A methionine sits on a helix of the target, a RidA family protein from Anaerolineae, offering a hydrophobic foothold among acidic side chains. The binder is a nanobody, and both chains are numbered sequentially rather than by an antibody scheme. All structures and outcomes here are model predictions, untested by experiment.

Target: MGIEYIDRNDPAWEFTFSTCVRAGDFLFTSHHGGYNFEENKWPESIEDQTMQCFINLKRSLEAAGATLDDVVKTTVYLKKINGFDRMKEVYRHQFSKGYPARMTAVSEFIVPECLIMIEAIAYTPR

Starting design: DVQLQASGGGSVQAGGSLRLSCVASQNVFSNPYNGWYRQVPGSQRERVALIIGDKILYAGSVEGRFTISRDNAKNSIYLQMNNLKPEDSAVYYCRAIYDRFYWGQGTQVTVSS

A model of the two together, with the target as the first chain:
């Protein structure tokens, strides 16, 4: 029963978590917010942060040899409930083969600019 | 790498119309997330019109006056701007997604009283 720790080295400071962890056929990603690493800022809108979340999540999945098509579960946290419908409009276009199971909830975040965080479980049989 | 070229800006009197065009170097506007932003000096870029799949989101200040459209055969999106007001004066930027967000260079729109 193998466990593999996968790191993307996104932050410049000490890590207390892995980008992804593979346990057997399953891959567990860390949280992903909508920070834009190219422009070094948080996009203003929930729509742009949701899109950036998926850009960042795709990068983490690719580092582990997976794609969004391998995702079977997402957990979505929103800062405010009034962002839900706008988040959904971006979300529904991110999956091509069917939607994973999803949990959606409202939560406070450590970073005030963050409007959304997403984590995922992927199924990648070897 | 994606290059976006925005054009069609210019000077117009209030009440006038302009049509902006944005041409991409590759087929990125079939992606369901693209649109137009604008910026006045000293302010952040603000959304004008955003396509998300089959839905379009307009800024409240332009709704009913501006129309975004897409022509995938020409790798282009457009912004038809009617009944222009002086407060619409800005540099207008198109944006698309491929492996990240890409911006056009911008096109100046100036609306005089």
């Amino acid at each position: 029963m193998g466990i593999e720790y996968i790191d993307r080295n996104d932050p410049a400071w000490e890590f207390t978590f892995s980008t992804c962890v593979r346990a057997g056929d399953f891959l567990f990603t860390s949280h992903h917010g909508g920070y834009n690493f190219e422009e070094n800022k948080w996009p203003e809108s929930i729509e742009d942060q949701t899109m950036q979340c998926f850009i960042n999540l795709k990068r983490s999945l690719e580092a582990a040899g997976a794609t969004l098509d391998d995702v079977v579960k997402t957990t979505v946290y929103l800062k405010k409930i009034n962002g839900f419908d706008r988040m959904k409009e971006v979300y529904r276009h991110q999956f091509s083969k069917g939607y994973p199971a999803r949990m959606t909830a409202v939560s406070e975040f450590i970073v005030p600019e963050c409007l959304i965080m997403i984590e995922a479980i992927a199924y990648t049989p070897r | 790498d994606v290059q976006l070229q925005a054009s069609g800006g210019g000077s117009v009197q209030a009440g006038g119309s302009l049509r902006l065009s944005c041409v991409a170097s590759q087929n990125v506007f079939s992606n369901p997330y693209n649109g137009w932003y604008r910026q006045v000096p000293g302010s952040q870029r603000e959304r004008v019109a955003l396509i998300i799949g089959d839905k379009i989101l307009y800024a409240g200040s332009v709704e009913g006056r501006f129309t975004i459209s897409r022509d995938n055969a020409k790798n282009s999106i457009y912004l038809q701007m009617n009944n222009l007001k002086p407060e619409d004066s800005a540099v207008y930027y198109c944006r698309a997604i491929y492996d990240r967000f890409y911006w056009g260079q911008g096109t100046q729109v100036t609306v005089s009283s």

The site is mostly helical, with the target's M51 lying near its E47, D48 and I55. The nanobody meets it with all three CDRs and part of the framework. Each variant is made from, and compared with, the current lead, initially the starting design.

## Variant 1: Y33N

Q: If Y33N were made in CDR1, would predicted binding suffer?

A: Yes, severely. The tyrosine lies against the target's E47, M51 and V90, and hydrogen-bonds to D48 and the backbone of E47 and D48. With asparagine, no reliable pose emerges. Its short amide probably cannot replace the ring's combination of reach and packing.

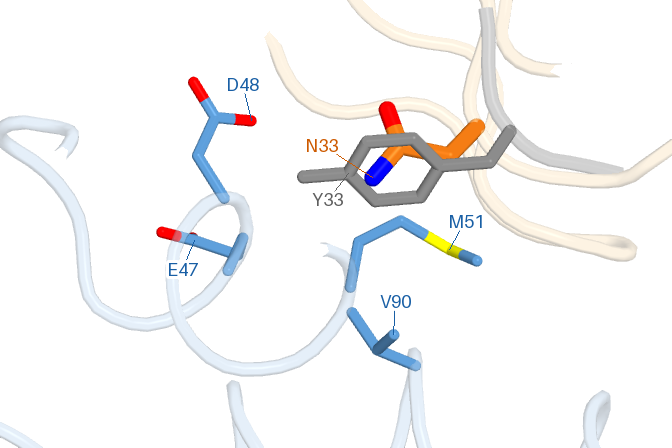
Y33N overlaid on the earlier pose, with the old side chain gray, the new one orange and target E47, D48, M51 and V90 blue. These views use one predicted model apiece and draw its polar contacts as dashes; the text goes by what most predictions agree on, which may be fewer bonds.

## Variant 2: D54S

Q: Can D54S, in CDR2, be regarded as beneficial for engaging the target?

A: Yes, it is predicted to be beneficial. The aspartate only grazes the target's H93, and serine makes no lasting contact, while the binder's Q44 loses its hydrogen bond to target E44. The contacts do not explain the gain, though shedding a negative charge near an acidic surface may help. D54S becomes the current lead.

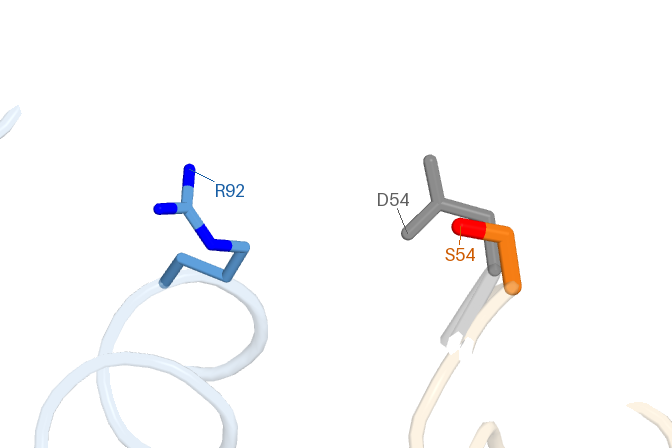
D54S, shown with the target's R92.

## Variant 3: D99R

Q: Should the CDR3 variant D99R bind worse than the current lead?

A: Yes, far worse in the model. D99 hydrogen-bonds through its backbone to the target's R59, and the arginine variant cannot be placed with confidence. Arginine has the same backbone atoms, so the trouble may be a long, positive side chain arriving near R59.

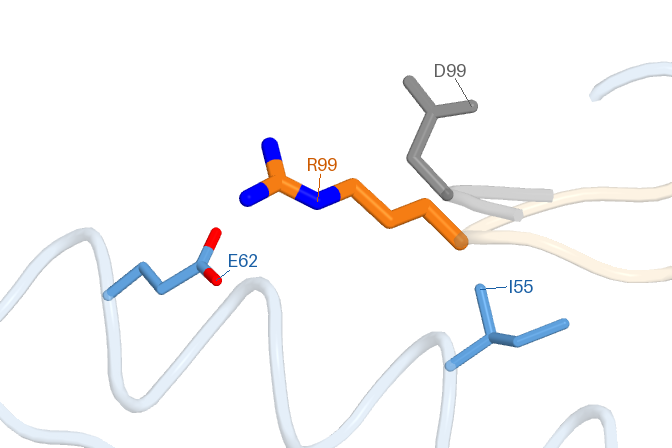
D99R overlaid on the earlier pose, with target I55 and E62.

## Variant 4: L57F

Q: Would L57F, in CDR2, be preferred over the current lead?

A: No; neither is predicted to bind better. Leucine just brushes the target's E47, whereas phenylalanine rests on R86 and E89, and the binder's K55 gains a salt bridge to E89. Added contacts need not add up to an advantage, and L57 stays.

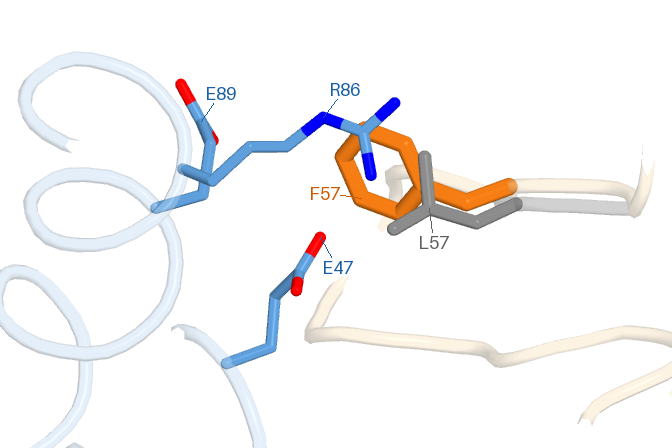
L57F, shown with target E47, R86 and E89.

## Variant 5: F101D

Q: Does F101D, in CDR3, leave predicted binding better or worse?

A: Much worse. The phenylalanine covers the target's M51, Q52 and I55, and with aspartate the model finds no convincing complex. A small, charged group is presumably a poor replacement for a broad ring on this largely hydrophobic patch.

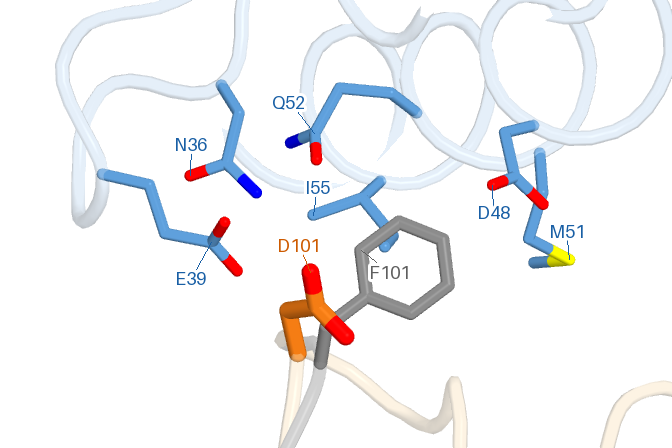
F101D overlaid on the earlier pose, with target residues including M51, Q52 and I55.

## Variant 6: F101L

Q: If F101L were made instead, would predicted binding suffer?

A: Yes, badly. Leucine keeps the hydrophobic character, yet it too yields no dependable pose. Covering the target's M51, Q52 and I55 seems to require the size or flat face of the ring as well.

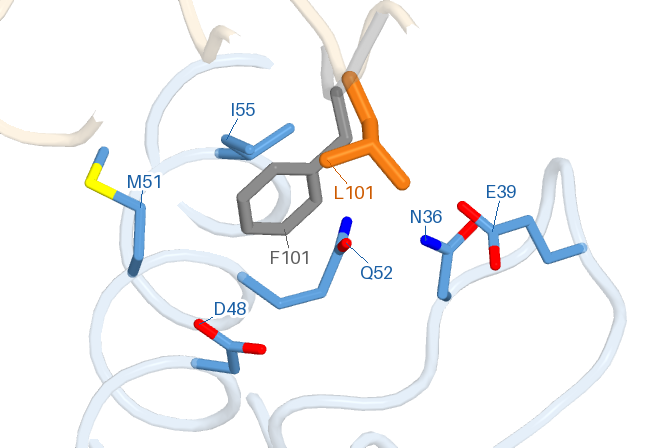
F101L overlaid on the earlier pose, with target residues including M51, Q52 and I55.

## Variant 7: I97L

Q: Can I97L, in CDR3, be regarded as beneficial?

A: No, it is predicted to be highly detrimental. I97 nestles against the target's M51 and I55, and the leucine variant has no clear binding mode. The two residues are isomers, which points to shape: leucine branches farther from the backbone, where room may be short.

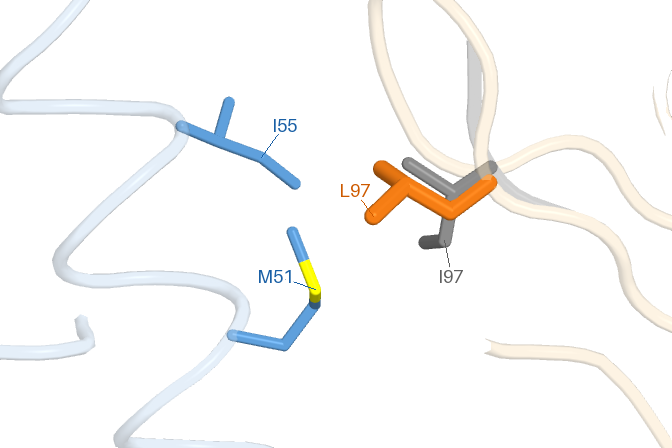
I97L overlaid on the earlier pose, with target M51 and I55.

## Variant 8: I52L

Q: Should the CDR2 variant I52L bind worse than the current lead?

A: Yes, it is expected to bind worse. Isoleucine touches the target's E47, E89 and V90. Leucine keeps both glutamates but trades V90 for R86, and the binder's Y37 loses its hydrogen bond to target D48. Giving up the one hydrophobic partner is a plausible cost.

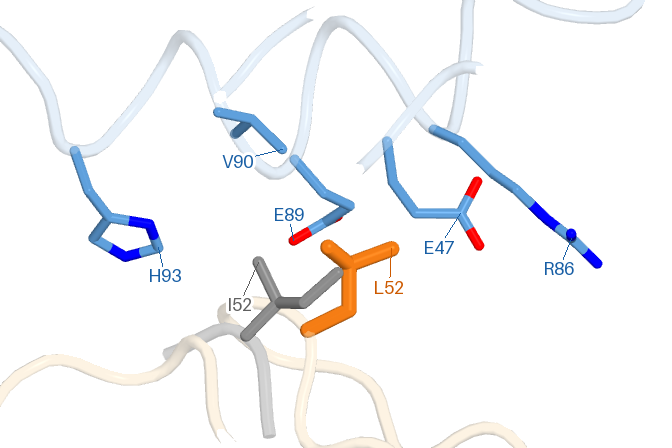
I52L, shown with target E47, R86, E89, V90 and H93.

## Variant 9: I97E

Q: Would I97E be preferred over the current lead?

A: No, the lead is predicted to bind far better. Glutamate leaves the pose uncertain. It would put a longer, charged side chain where isoleucine meets the target's M51 and I55, neither of which can compensate a buried carboxylate.

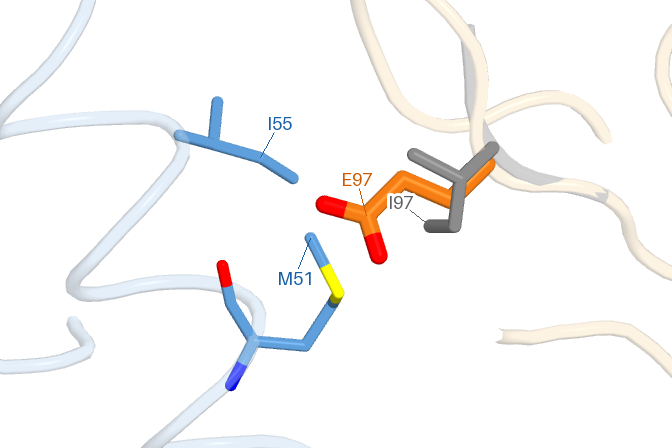
I97E overlaid on the earlier pose, with target M51 and I55.

## Variant 10: I97Y

Q: Does I97Y leave predicted binding better or worse?

A: Far worse. Tyrosine could in principle pack on the target's M51 and I55 as isoleucine does, but no trustworthy pose results. As with leucine and glutamate, extra bulk away from the backbone may be more than this spot can hold.

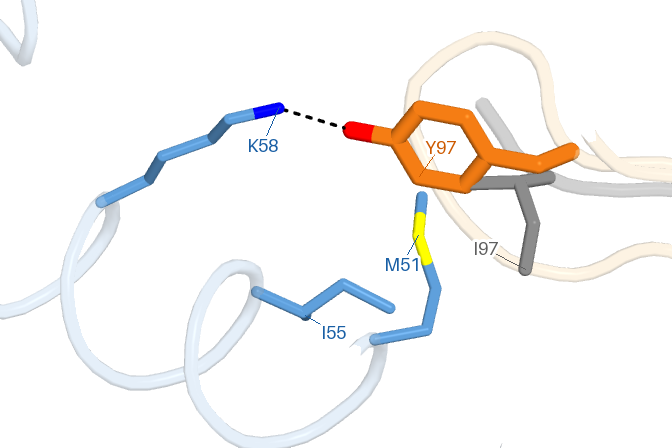
I97Y, shown with target M51, I55 and K58.

## Variant 11: K55R

Q: If K55R were made in CDR2, would predicted binding suffer?

A: Yes, it would. In the current lead, the lysine leans on the target's E89 without a salt bridge, and arginine does the same. The contacts leave the decline unexplained, but a positive charge beside a glutamate is evidently no guarantee of an ion pair.

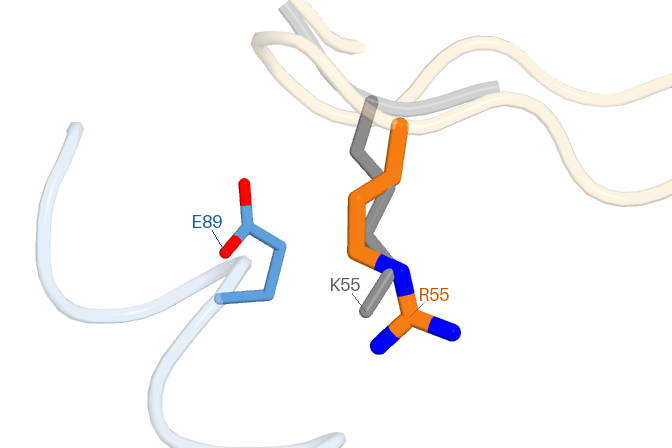
K55R, shown with the target's E89.

## Variant 12: Y33N

Q: Can Y33N be regarded as beneficial now that the lead carries D54S?

A: No, it is again predicted to be detrimental. The tyrosine still hydrogen-bonds to the target's E47 and D48 and packs on E47, M51 and V90, and asparagine still gives no secure pose. The CDR2 change apparently does not make this ring dispensable.

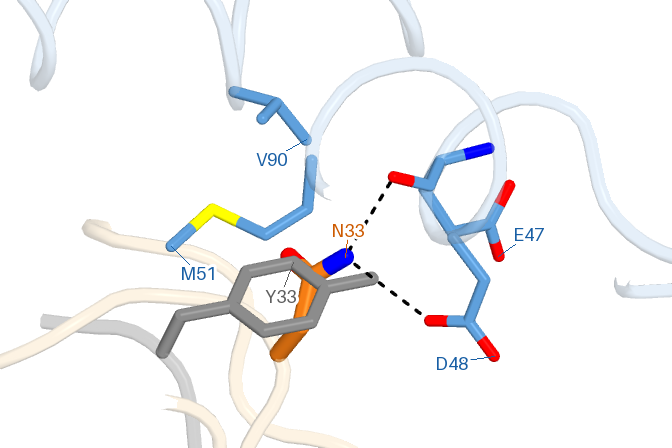
Y33N, shown with target E47, D48, M51 and V90.

## Variant 13: R100V

Q: Should the CDR3 variant R100V bind worse than the current lead?

A: Yes, the model has it much worse. R100 lies against E38 in a target loop, and with valine the complex is poorly defined. Although the arginine forms no salt bridge, its length and positive charge probably suit this acidic loop better than a short hydrophobic group.

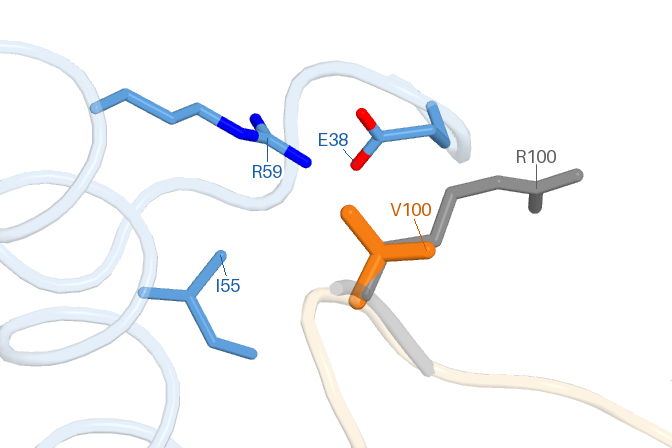
R100V overlaid on the earlier pose, with target E38, I55 and R59.

## Variant 14: Y33W

Q: Would Y33W be preferred over the current lead?

A: No, predictions strongly favor the lead. Tryptophan is aromatic too, yet produces no credible pose. It is wider and lacks the hydroxyl, so it probably cannot both fit against the target's M51 and V90 and hydrogen-bond to E47 and D48. Together with asparagine, it suggests a need for tyrosine's particular geometry.

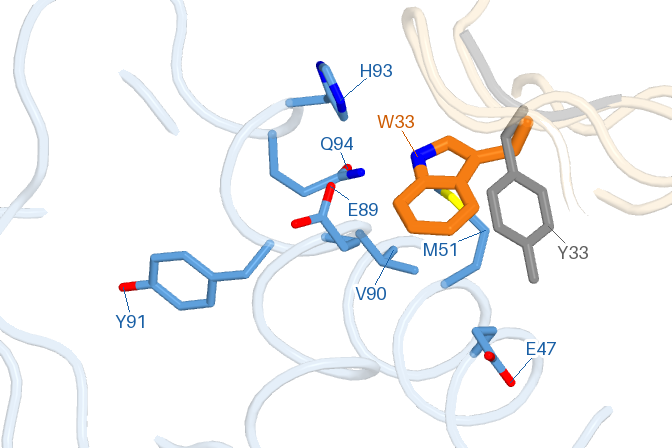
Y33W overlaid on the earlier pose, with target residues including E47, M51, V90 and H93.

## Variant 15: K55F

Q: Does K55F leave predicted binding better or worse?

A: Far better. Lysine touches only the target's E89, while phenylalanine spans R86 and E89. The binder's L50 now meets target E47, and its L57 meets R86, although Y37 loses its hydrogen bond to D48 and I52 leaves E47.

Charged side chains have hydrocarbon stems, and a ring can lie across them. That may explain why phenylalanine suits this spot better than lysine or arginine. K55F joins D54S in the current lead.

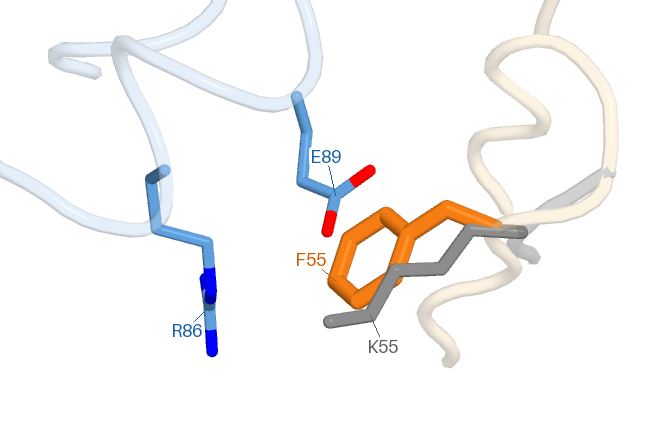
K55F, shown with target R86 and E89.

## Variant 16: I97A

Q: If I97A were made, would predicted binding suffer?

A: No, it would actually improve. In this lead, I97 touches only the target's M51, and alanine keeps that contact, while the binder's F101 stops touching target D48. With leucine, glutamate and tyrosine all disfavored in the previous lead, the likeliest reading is a cramped position that benefits from less bulk. I97A is carried forward.

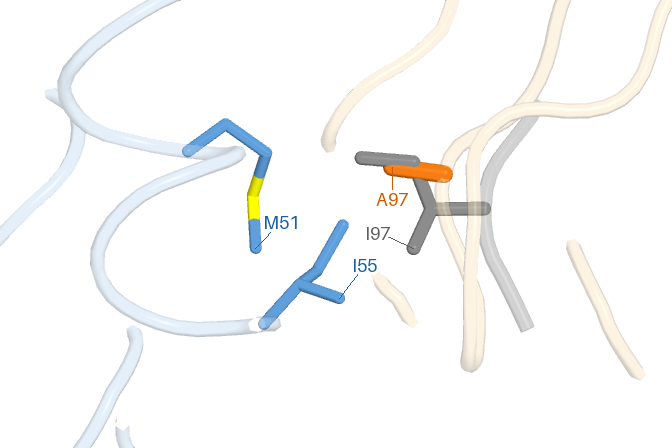
I97A, shown with target M51 and I55.

## Variant 17: L57F

Q: Can L57F be regarded as beneficial in a lead that also carries K55F and I97A?

A: No, it is predicted to be strongly detrimental. Leucine and phenylalanine both rest on the target's R86, and the binder's I52 regains contact with target E47, so the contacts offer no clear cause. The binder's F55 now also occupies R86, and a second ring may crowd it. A substitution that looks neutral in one background can be costly in another.

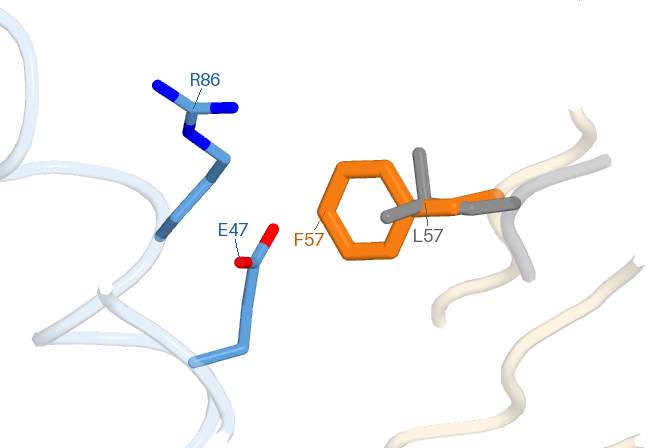
L57F, shown with target E47 and R86.

## Variant 18: F101I

Q: Should F101I bind worse than the current lead?

A: Yes, it is expected to bind far worse. The ring's packing on the target's M51, Q52 and I55 gives way to an unsettled pose. Isoleucine, like leucine and aspartate, probably lacks the breadth to cover all three.

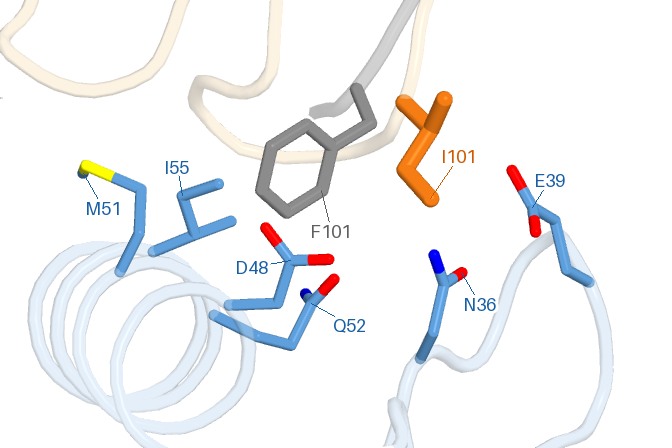
F101I overlaid on the earlier pose, with target residues including M51, Q52 and I55.

## What the target wants

The best design is D54S/K55F/I97A, which has a confidently modelled interface and is predicted to bind far better than the starting design.

Final design: DVQLQASGGGSVQAGGSLRLSCVASQNVFSNPYNGWYRQVPGSQRERVALIIGSFILYAGSVEGRFTISRDNAKNSIYLQMNNLKPEDSAVYYCRAAYDRFYWGQGTQVTVSS

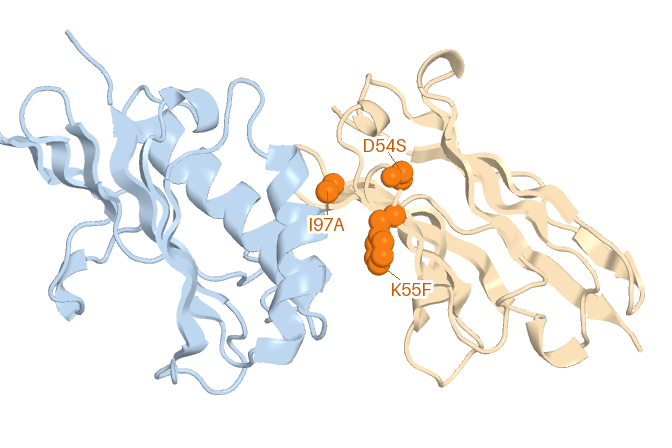
The final complex, with the target pale blue, the binder pale orange and the side chains that differ from the start as orange spheres.

The predictions favor a binder that surrounds the target's M51 with two particular rings and one small residue. Y33 combines packing with hydrogen bonds to target E47 and D48, F101 covers target M51, Q52 and I55, and A97 touches M51 with minimal bulk. In CDR2, they favor phenylalanine at 55 across the target's R86 and E89, isoleucine at 52 against V90, leucine at 57, and serine over aspartate at 54.

Polar contacts complete the modelled interface. The binder's D99 and R100, meeting target R59 and E38, are each preferred to the one alternative tried. Its R47 and R95 form salt bridges with target E47 and D48, and its W103 hydrogen-bonds to target E39, though none of these three was varied.

The predictions argue against replacing the binder's Y33 or F101, placing longer or bulkier side chains at 97, putting arginine at 55 or 99, or adding a ring at 57 beside F55. Even conservative swaps such as isoleucine to leucine are disfavored, so side-chain shape appears to matter here as much as chemical class.